# Nanobody variants against UPF0223 protein GCM10007971_20360

Target, from Bacilli: MSYSYPIDETWSQQEIVDVVNFFNLIEQAYENQVRRDDIIALYRRFKEIVPSKSEEKQLFATFTKASGYAPYPVVKQARNPEVKNIRM

Starting nanobody, numbered sequentially rather than by an antibody scheme: EVQLVESGGGVVQPGGSLRLSCAASGFTFSDYLMYWYRQAAGIERELIASIIPDGYPNTVDSVKGRFTISRDNSENTMYLQMNSLRAEDTGLYYCATMVIDGLKVEDVWGQGTLVTVSS

The predicted pose of the binder on its target:
Amino acid sequence: MSYSYPIDETWSQQEIVDVVNFFNLIEQAYENQVRRDDIIALYRRFKEIVPSKSEEKQLFATFTKASGYAPYPVVKQARNPEVKNIRM
Amino acid sequence: EVQLVESGGGVVQPGGSLRLSCAASGFTFSDYLMYWYRQAAGIERELIASIIPDGYPNTVDSVKGRFTISRDNSENTMYLQMNSLRAEDTGLYYCATMVIDGLKVEDVWGQGTLVTVSS
């Protein structure tokens, strides 16, 4: 792995791990496939850590600039309960 | 200090089974998304399975129905049950994760365990 994840220094160690796990799942959605339910679970945890929509947008933009992967289309697909797996 | 150690590889006939283990130490294993990769000779490493902290598995299409990833958080160990093995499954199998230490995110890989499916 050769790019940085957007990390906030004010997060606890557990919060940092939870945010990185979420971005890892976004990567999996583009590189292979993921279950919708896993995205929902990790995104809910992400929103507990980052409730601000403004901060979320900044983190997603930073991640996209570093990795080339956009998290929002994955989260958007995950909102559809008829989707079982997400493959970008 | 952070370490992943794979075991359980060996030589098996086509149609056979193996169970790989990945013993983790030096970090809070139960918090992390964990992966199995494999690498055949002359090919880039490929993801074959992952498992989230609460134990829900995910496998790639090429091994779906044959391989099962699982974890035992109380033993700090991840497993890969490989059934119906084929010659194309031959390769080095690695466990991997990304460990957080302060603000540093580090890729951690085991040494690999060799699986040979002789035909």

All structures and binding changes here are computed predictions, and none has been checked by measurement.

## Step 1: tyrosine 56 to aspartate

What does an acidic side chain do at this CDR2 position?

Prediction: The mutation is expected to help. Binder Tyr56 rests against target Arg35, whereas Asp56 forms a salt bridge with it, so pairing the charge probably suits this spot better than covering it with a ring. Binder Ile52 also gains contact with target Leu25. This variant becomes the template, the best design so far and the base for further mutations.

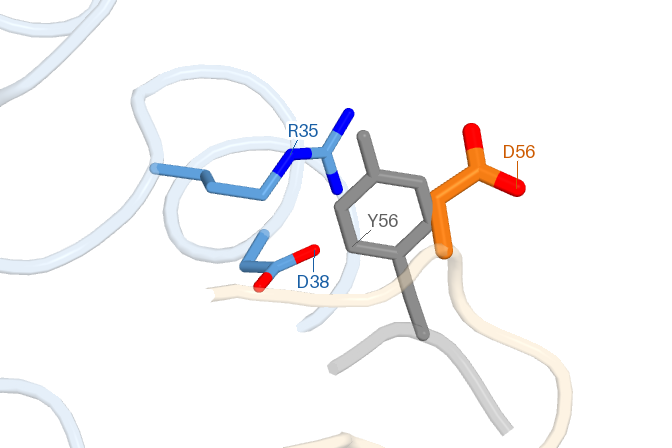
Tyrosine 56 to aspartate, with the old side chain gray, the new one orange, and target Arg35 and Asp38 blue. Only one of the repeated predictions is pictured each time, with dashes for its possible hydrogen bonds; only those that persist from model to model count as bonds in the text.

## Step 2: leucine 33 to threonine, isoleucine 52 to tyrosine, isoleucine 100 to glutamine

What follows from replacing an aliphatic residue in each CDR?

Prediction: The combination is expected to hurt badly. In the template, Leu33 meets target Asn21 and Asn24, Ile52 meets target Leu25, Asp38 and Leu42, and Ile100 meets target Ile16, Val17 and Val20. The variant has no reliable placement on the target. Disrupted hydrophobic packing is plausible, but no single mutation can be blamed.

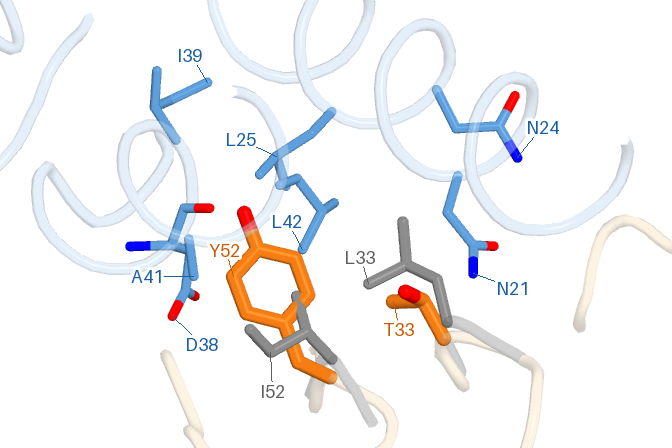
Isoleucine 52 to tyrosine and leucine 33 to threonine, laid onto the template's pose near target Asn21, Asn24, Leu25 and Leu42.

## Step 3: isoleucine 100 to tyrosine

How does an aromatic ring fare here in CDR3?

Prediction: Little change is expected, and the template keeps Ile100. Tyr100 still touches target Ile16 but trades Val17 and Val20 for Ile7 and Gln13. Gains elsewhere, including a hydrogen bond from binder Tyr37 to target Gln28, may offset losses such as the bond from binder Gly102 to target Gln13.

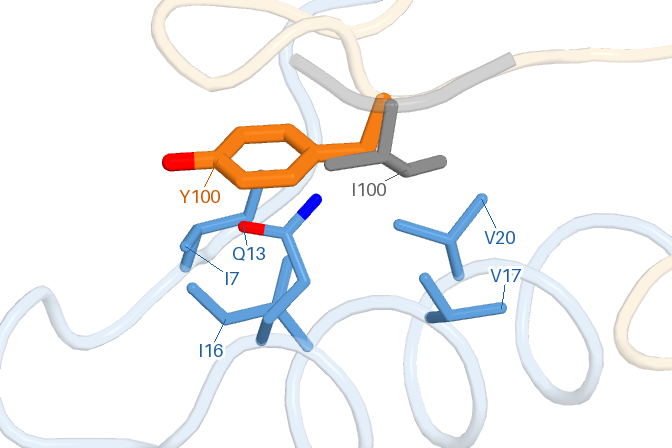
Isoleucine 100 to tyrosine among target Ile7, Gln13, Ile16, Val17 and Val20.

## Step 4: isoleucine 52 to threonine, aspartate 56 to tyrosine, glycine 102 to serine

What happens with three new hydroxyl-bearing side chains?

Prediction: Together they are expected to hurt greatly, so the template stands. No dependable bound structure emerges. Removing Asp56 gives up the salt bridge to target Arg35, while the other mutations may disturb packing on target Leu25 and Leu42 and the hydrogen bond to target Gln13.

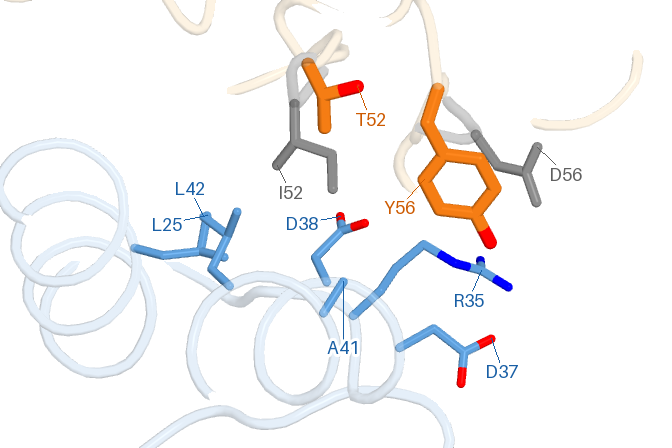
Isoleucine 52 to threonine and aspartate 56 to tyrosine near target Leu25, Arg35, Asp38 and Leu42.

## Step 5: isoleucine 100 to valine

Does one carbon fewer matter?

Prediction: Valine is expected to help, and it enters the template. Like isoleucine, it sits on the helical patch of target Ile16, Val17 and Val20, so its own contacts do not explain the gain. The binder may settle differently, since its Leu33 now reaches target Leu25 and its Tyr35 leans on target Asn24.

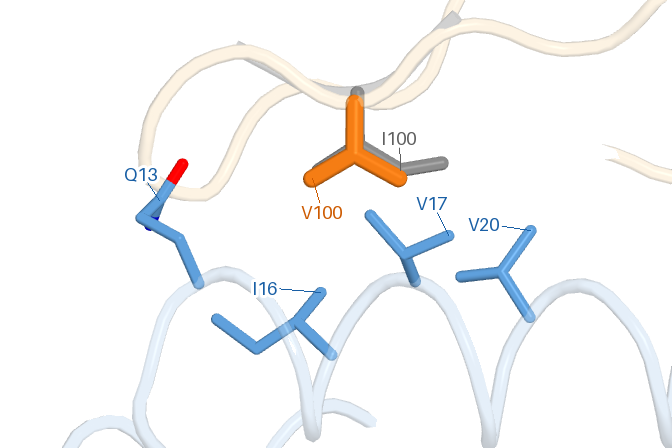
Isoleucine 100 to valine beside target Ile16, Val17 and Val20.

## Step 6: isoleucine 52 to threonine

What does this smaller, polar residue do on its own?

Prediction: It is expected to hurt, and Ile52 stays. Thr52 keeps contact with target Asp38 but loses Leu25 and Leu42, which suggests that these leucines need a nonpolar partner with enough reach. Binder Asp56 also ends up near target Asp38, where the negative charges may repel.

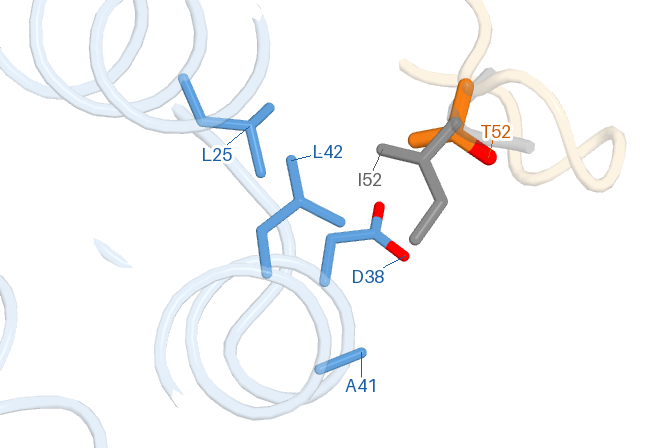
Isoleucine 52 to threonine facing target Leu25, Asp38, Ala41 and Leu42.

## Step 7: tyrosine 35 to threonine, glutamate 106 to tyrosine, aspartate 107 to asparagine

How does a smaller CDR1 residue combine with a less acidic CDR3?

Prediction: The set is expected to help, and all three mutations join the template. Tyr35 hydrogen-bonds to target Asn24 and lies against Gln28, whereas Thr35 hydrogen-bonds to Gln28. The smaller residue may let the framework approach: binder Tyr37 now bonds to target Glu31, and binder Leu47 contacts target Gln28 and makes a backbone hydrogen bond to Asn32.

Binder position 106 has no lasting contact either way, and 107 loses its hydrogen bond to the backbone of target Met1. The contacts point to Thr35, but this step does not isolate it.

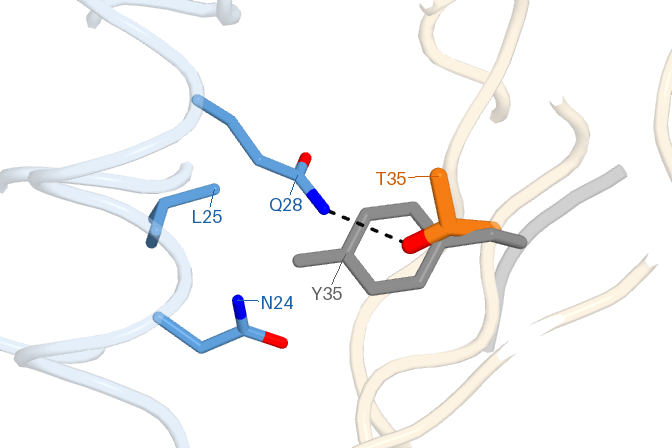
Tyrosine 35 to threonine beside target Asn24, Leu25 and Gln28.

## Step 8: asparagine 58 to serine

What comes of shortening this polar CDR2 residue?

Prediction: Binding is expected to stay about level, and the template retains Asn58. Serine still touches target Arg35 but gives up Val34 and the hydrogen bond to the Gln33 backbone. Those interactions appear dispensable here.

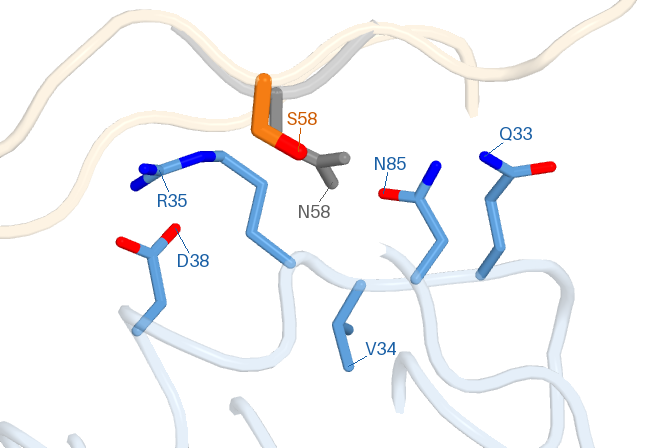
Asparagine 58 to serine near target Gln33, Val34 and Arg35.

## Step 9: proline 53 to glycine, leucine 103 to phenylalanine, asparagine 107 to threonine

How do these CDR2 and CDR3 mutations add up?

Prediction: They are expected to hurt and are not kept. Phe103 adds target Ile16 to leucine's contact with Glu9, and position 107 still only grazes target Met1. Gly53 loses proline's faint contact with target Asn21, while binder Ile52 trades target Leu25 for Asn21. A more flexible CDR2 is one possible cause.

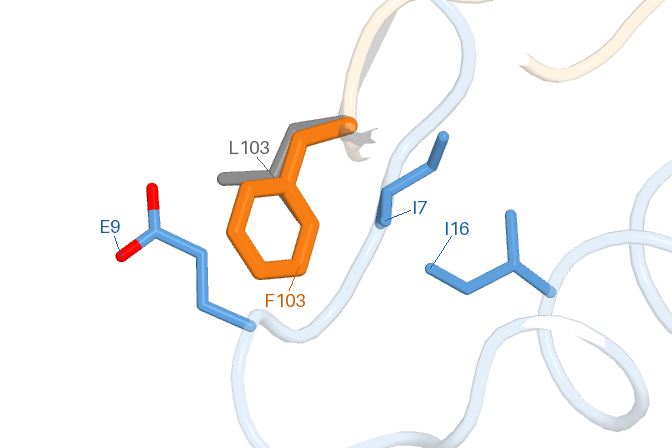
Leucine 103 to phenylalanine near target Ile7, Glu9 and Ile16.

## Step 10: valine 100 to glycine, glycine 102 to alanine, valine 105 to isoleucine

What if bulk is redistributed along CDR3?

Prediction: This is expected to hurt severely, leaving the template unchanged. Gly100 has no side chain to cover target Ile16, Val17 and Val20, and Ala102 loses the backbone hydrogen bond to target Gln13. Ile105 keeps valine's packing and adds a backbone bond with target Tyr5, but the binder shifts, breaking its hydrogen bonds to target Gln28 and Glu31. The loop may have lost its anchor.

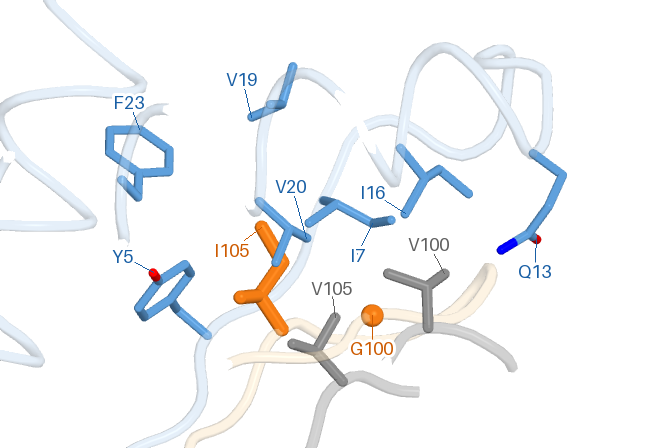
Valine 105 to isoleucine and valine 100 to glycine near target Tyr5, Ile7, Ile16 and Val20.

## Step 11: tyrosine 32 to asparagine, serine 50 to tryptophan, isoleucine 52 to tyrosine

What happens when CDR1 gives up an aromatic residue and CDR2 takes two?

Prediction: The mutations are expected to hurt sharply, and none is adopted. In the template, Tyr32 touches target Val17, Ser50 hydrogen-bonds to target Gln28, and Ile52 fits against target Leu25 and Leu42. Large rings at 50 and 52 may crowd this surface, though the variant cannot be positioned reliably enough to tell.

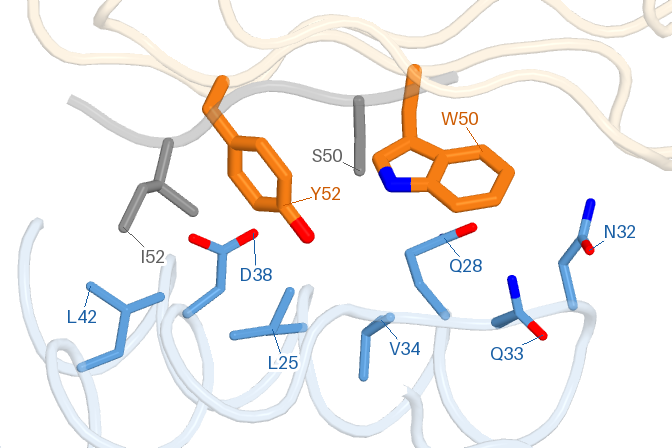
Isoleucine 52 to tyrosine and serine 50 to tryptophan near target Leu25, Gln28, Val34 and Leu42.

## Step 12: isoleucine 52 to threonine, methionine 98 to phenylalanine, valine 100 to isoleucine

How does less bulk in CDR2 pair with more in CDR3?

Prediction: The pairing is expected to hurt, so the template holds. Thr52 again loses the target's leucines, and Ile100 lacks valine's contact with target Val20. Phe98 keeps target Val20 and Asn24 but exchanges Tyr5 for Val17 and Asn21. Steps 5 and 6 already disfavor Ile100 and Thr52, so the effect of Phe98 remains unclear.

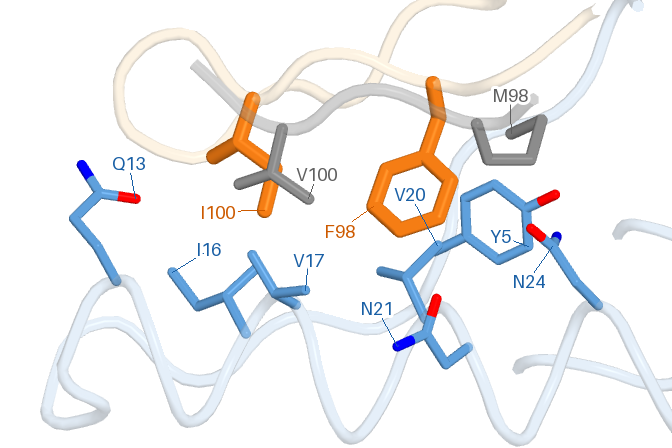
Methionine 98 to phenylalanine and valine 100 to isoleucine near target Tyr5, Ile16, Val17, Val20 and Asn24.

## Step 13: tyrosine 106 to asparagine

Does the choice between a ring and an amide matter here?

Prediction: The swap is expected neither to help nor to hurt, and Tyr106 remains. Neither residue holds a stable contact with the target, and the ring itself is unlikely to explain the gain in step 7.

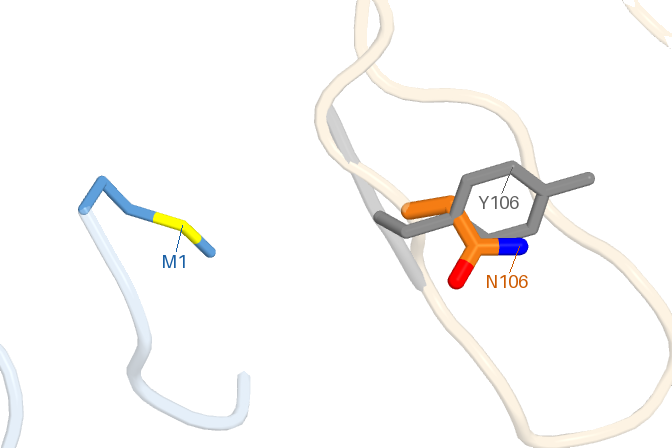
Tyrosine 106 to asparagine, shown with target Met1.

## Step 14: tyrosine 32 to asparagine, isoleucine 52 to aspartate, asparagine 58 to glycine

What do two smaller residues and a new charge do together?

Prediction: They are expected to hurt considerably and are set aside. No trustworthy pose is found. Asp52 would put a negative charge beside target Asp38, Leu25 and Leu42, a likely mismatch. The other mutations may also cost the template's contacts with target Val17 and the Gln33 to Arg35 loop.

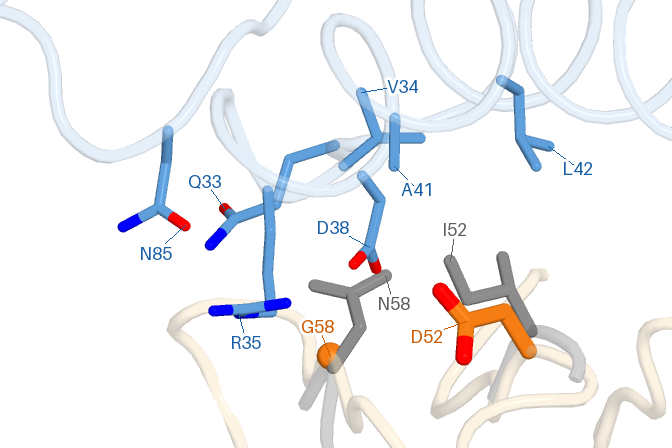
Asparagine 58 to glycine and isoleucine 52 to aspartate, laid onto the template's pose near target Gln33, Arg35, Asp38 and Leu42.

## Step 15: threonine 35 to tyrosine, asparagine 58 to serine, asparagine 107 to aspartate

What if two starting residues return alongside Ser58?

Prediction: This variant is expected to hurt and does not replace the template. Tyr35 regains its bond to target Asn24, but the framework contacts gained in step 7 disappear. Ser58 again touches only target Arg35, and Asp107 makes no lasting contact. Since Ser58 alone is neutral, bulk at 35 is the likeliest cause, though the charge at 107 may contribute.

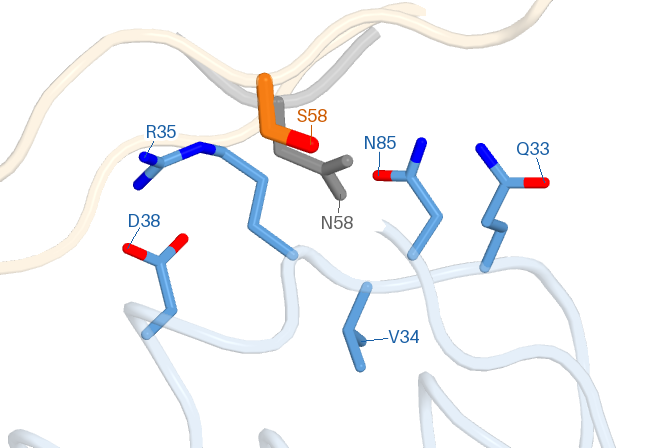
Asparagine 58 to serine beside target Gln33, Val34, Arg35 and Asp38.

## Step 16: tyrosine 32 to serine

How does CDR1 respond to a small polar residue here?

Prediction: No appreciable change is expected, and the template keeps Tyr32. Serine loses the contact with target Val17 and merely brushes Asn21, suggesting that the ring contributes little.

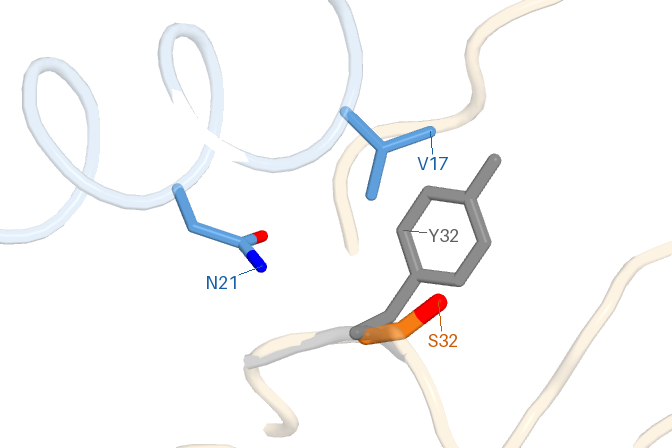
Tyrosine 32 to serine near target Val17 and Asn21.

## What this target wants from a binder

The best design in the series is the step 7 template, predicted to bind far better than the start. It carries tyrosine 35 to threonine, tyrosine 56 to aspartate, isoleucine 100 to valine, glutamate 106 to tyrosine and aspartate 107 to asparagine.

Its sequence: EVQLVESGGGVVQPGGSLRLSCAASGFTFSDYLMTWYRQAAGIERELIASIIPDGDPNTVDSVKGRFTISRDNSENTMYLQMNSLRAEDTGLYYCATMVVDGLKVYNVWGQGTLVTVSS

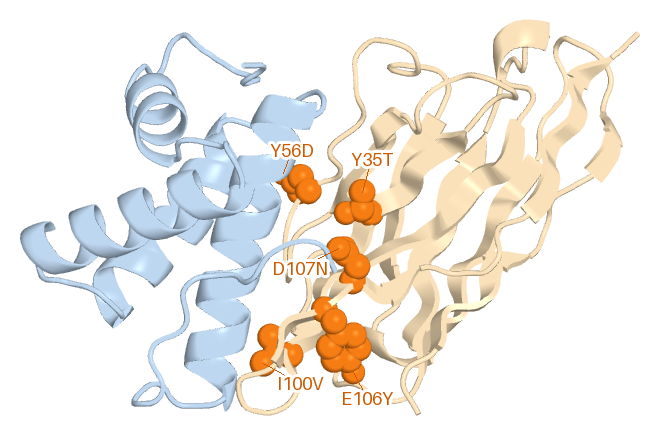
The whole final complex, with the target pale blue, the binder pale orange and side chains that differ from the start as orange spheres.

The predictions favor compact aliphatic side chains on two helical patches: binder Ile52 against target Leu25 and Leu42, and binder Val100 against target Ile16, Val17 and Val20. Binder Met98 and Val105 extend that packing to target Tyr5, while the backbone of binder Gly102 bonds to target Gln13.

Around these patches, they favor an acid at binder 56 to pair with target Arg35. Small hydroxyl-bearing residues at binder 35 and 50 appear to suit target Gln28 and leave room for the framework, although neither position is varied alone. Binder positions 32, 58 and 106 each tolerate a smaller polar residue.

The predictions disfavor threonine at 52. With less certainty, because these appear only in combinations, they also disfavor aspartate or tyrosine at 52, large rings at 35 or 50, and glycine or glutamine at 100.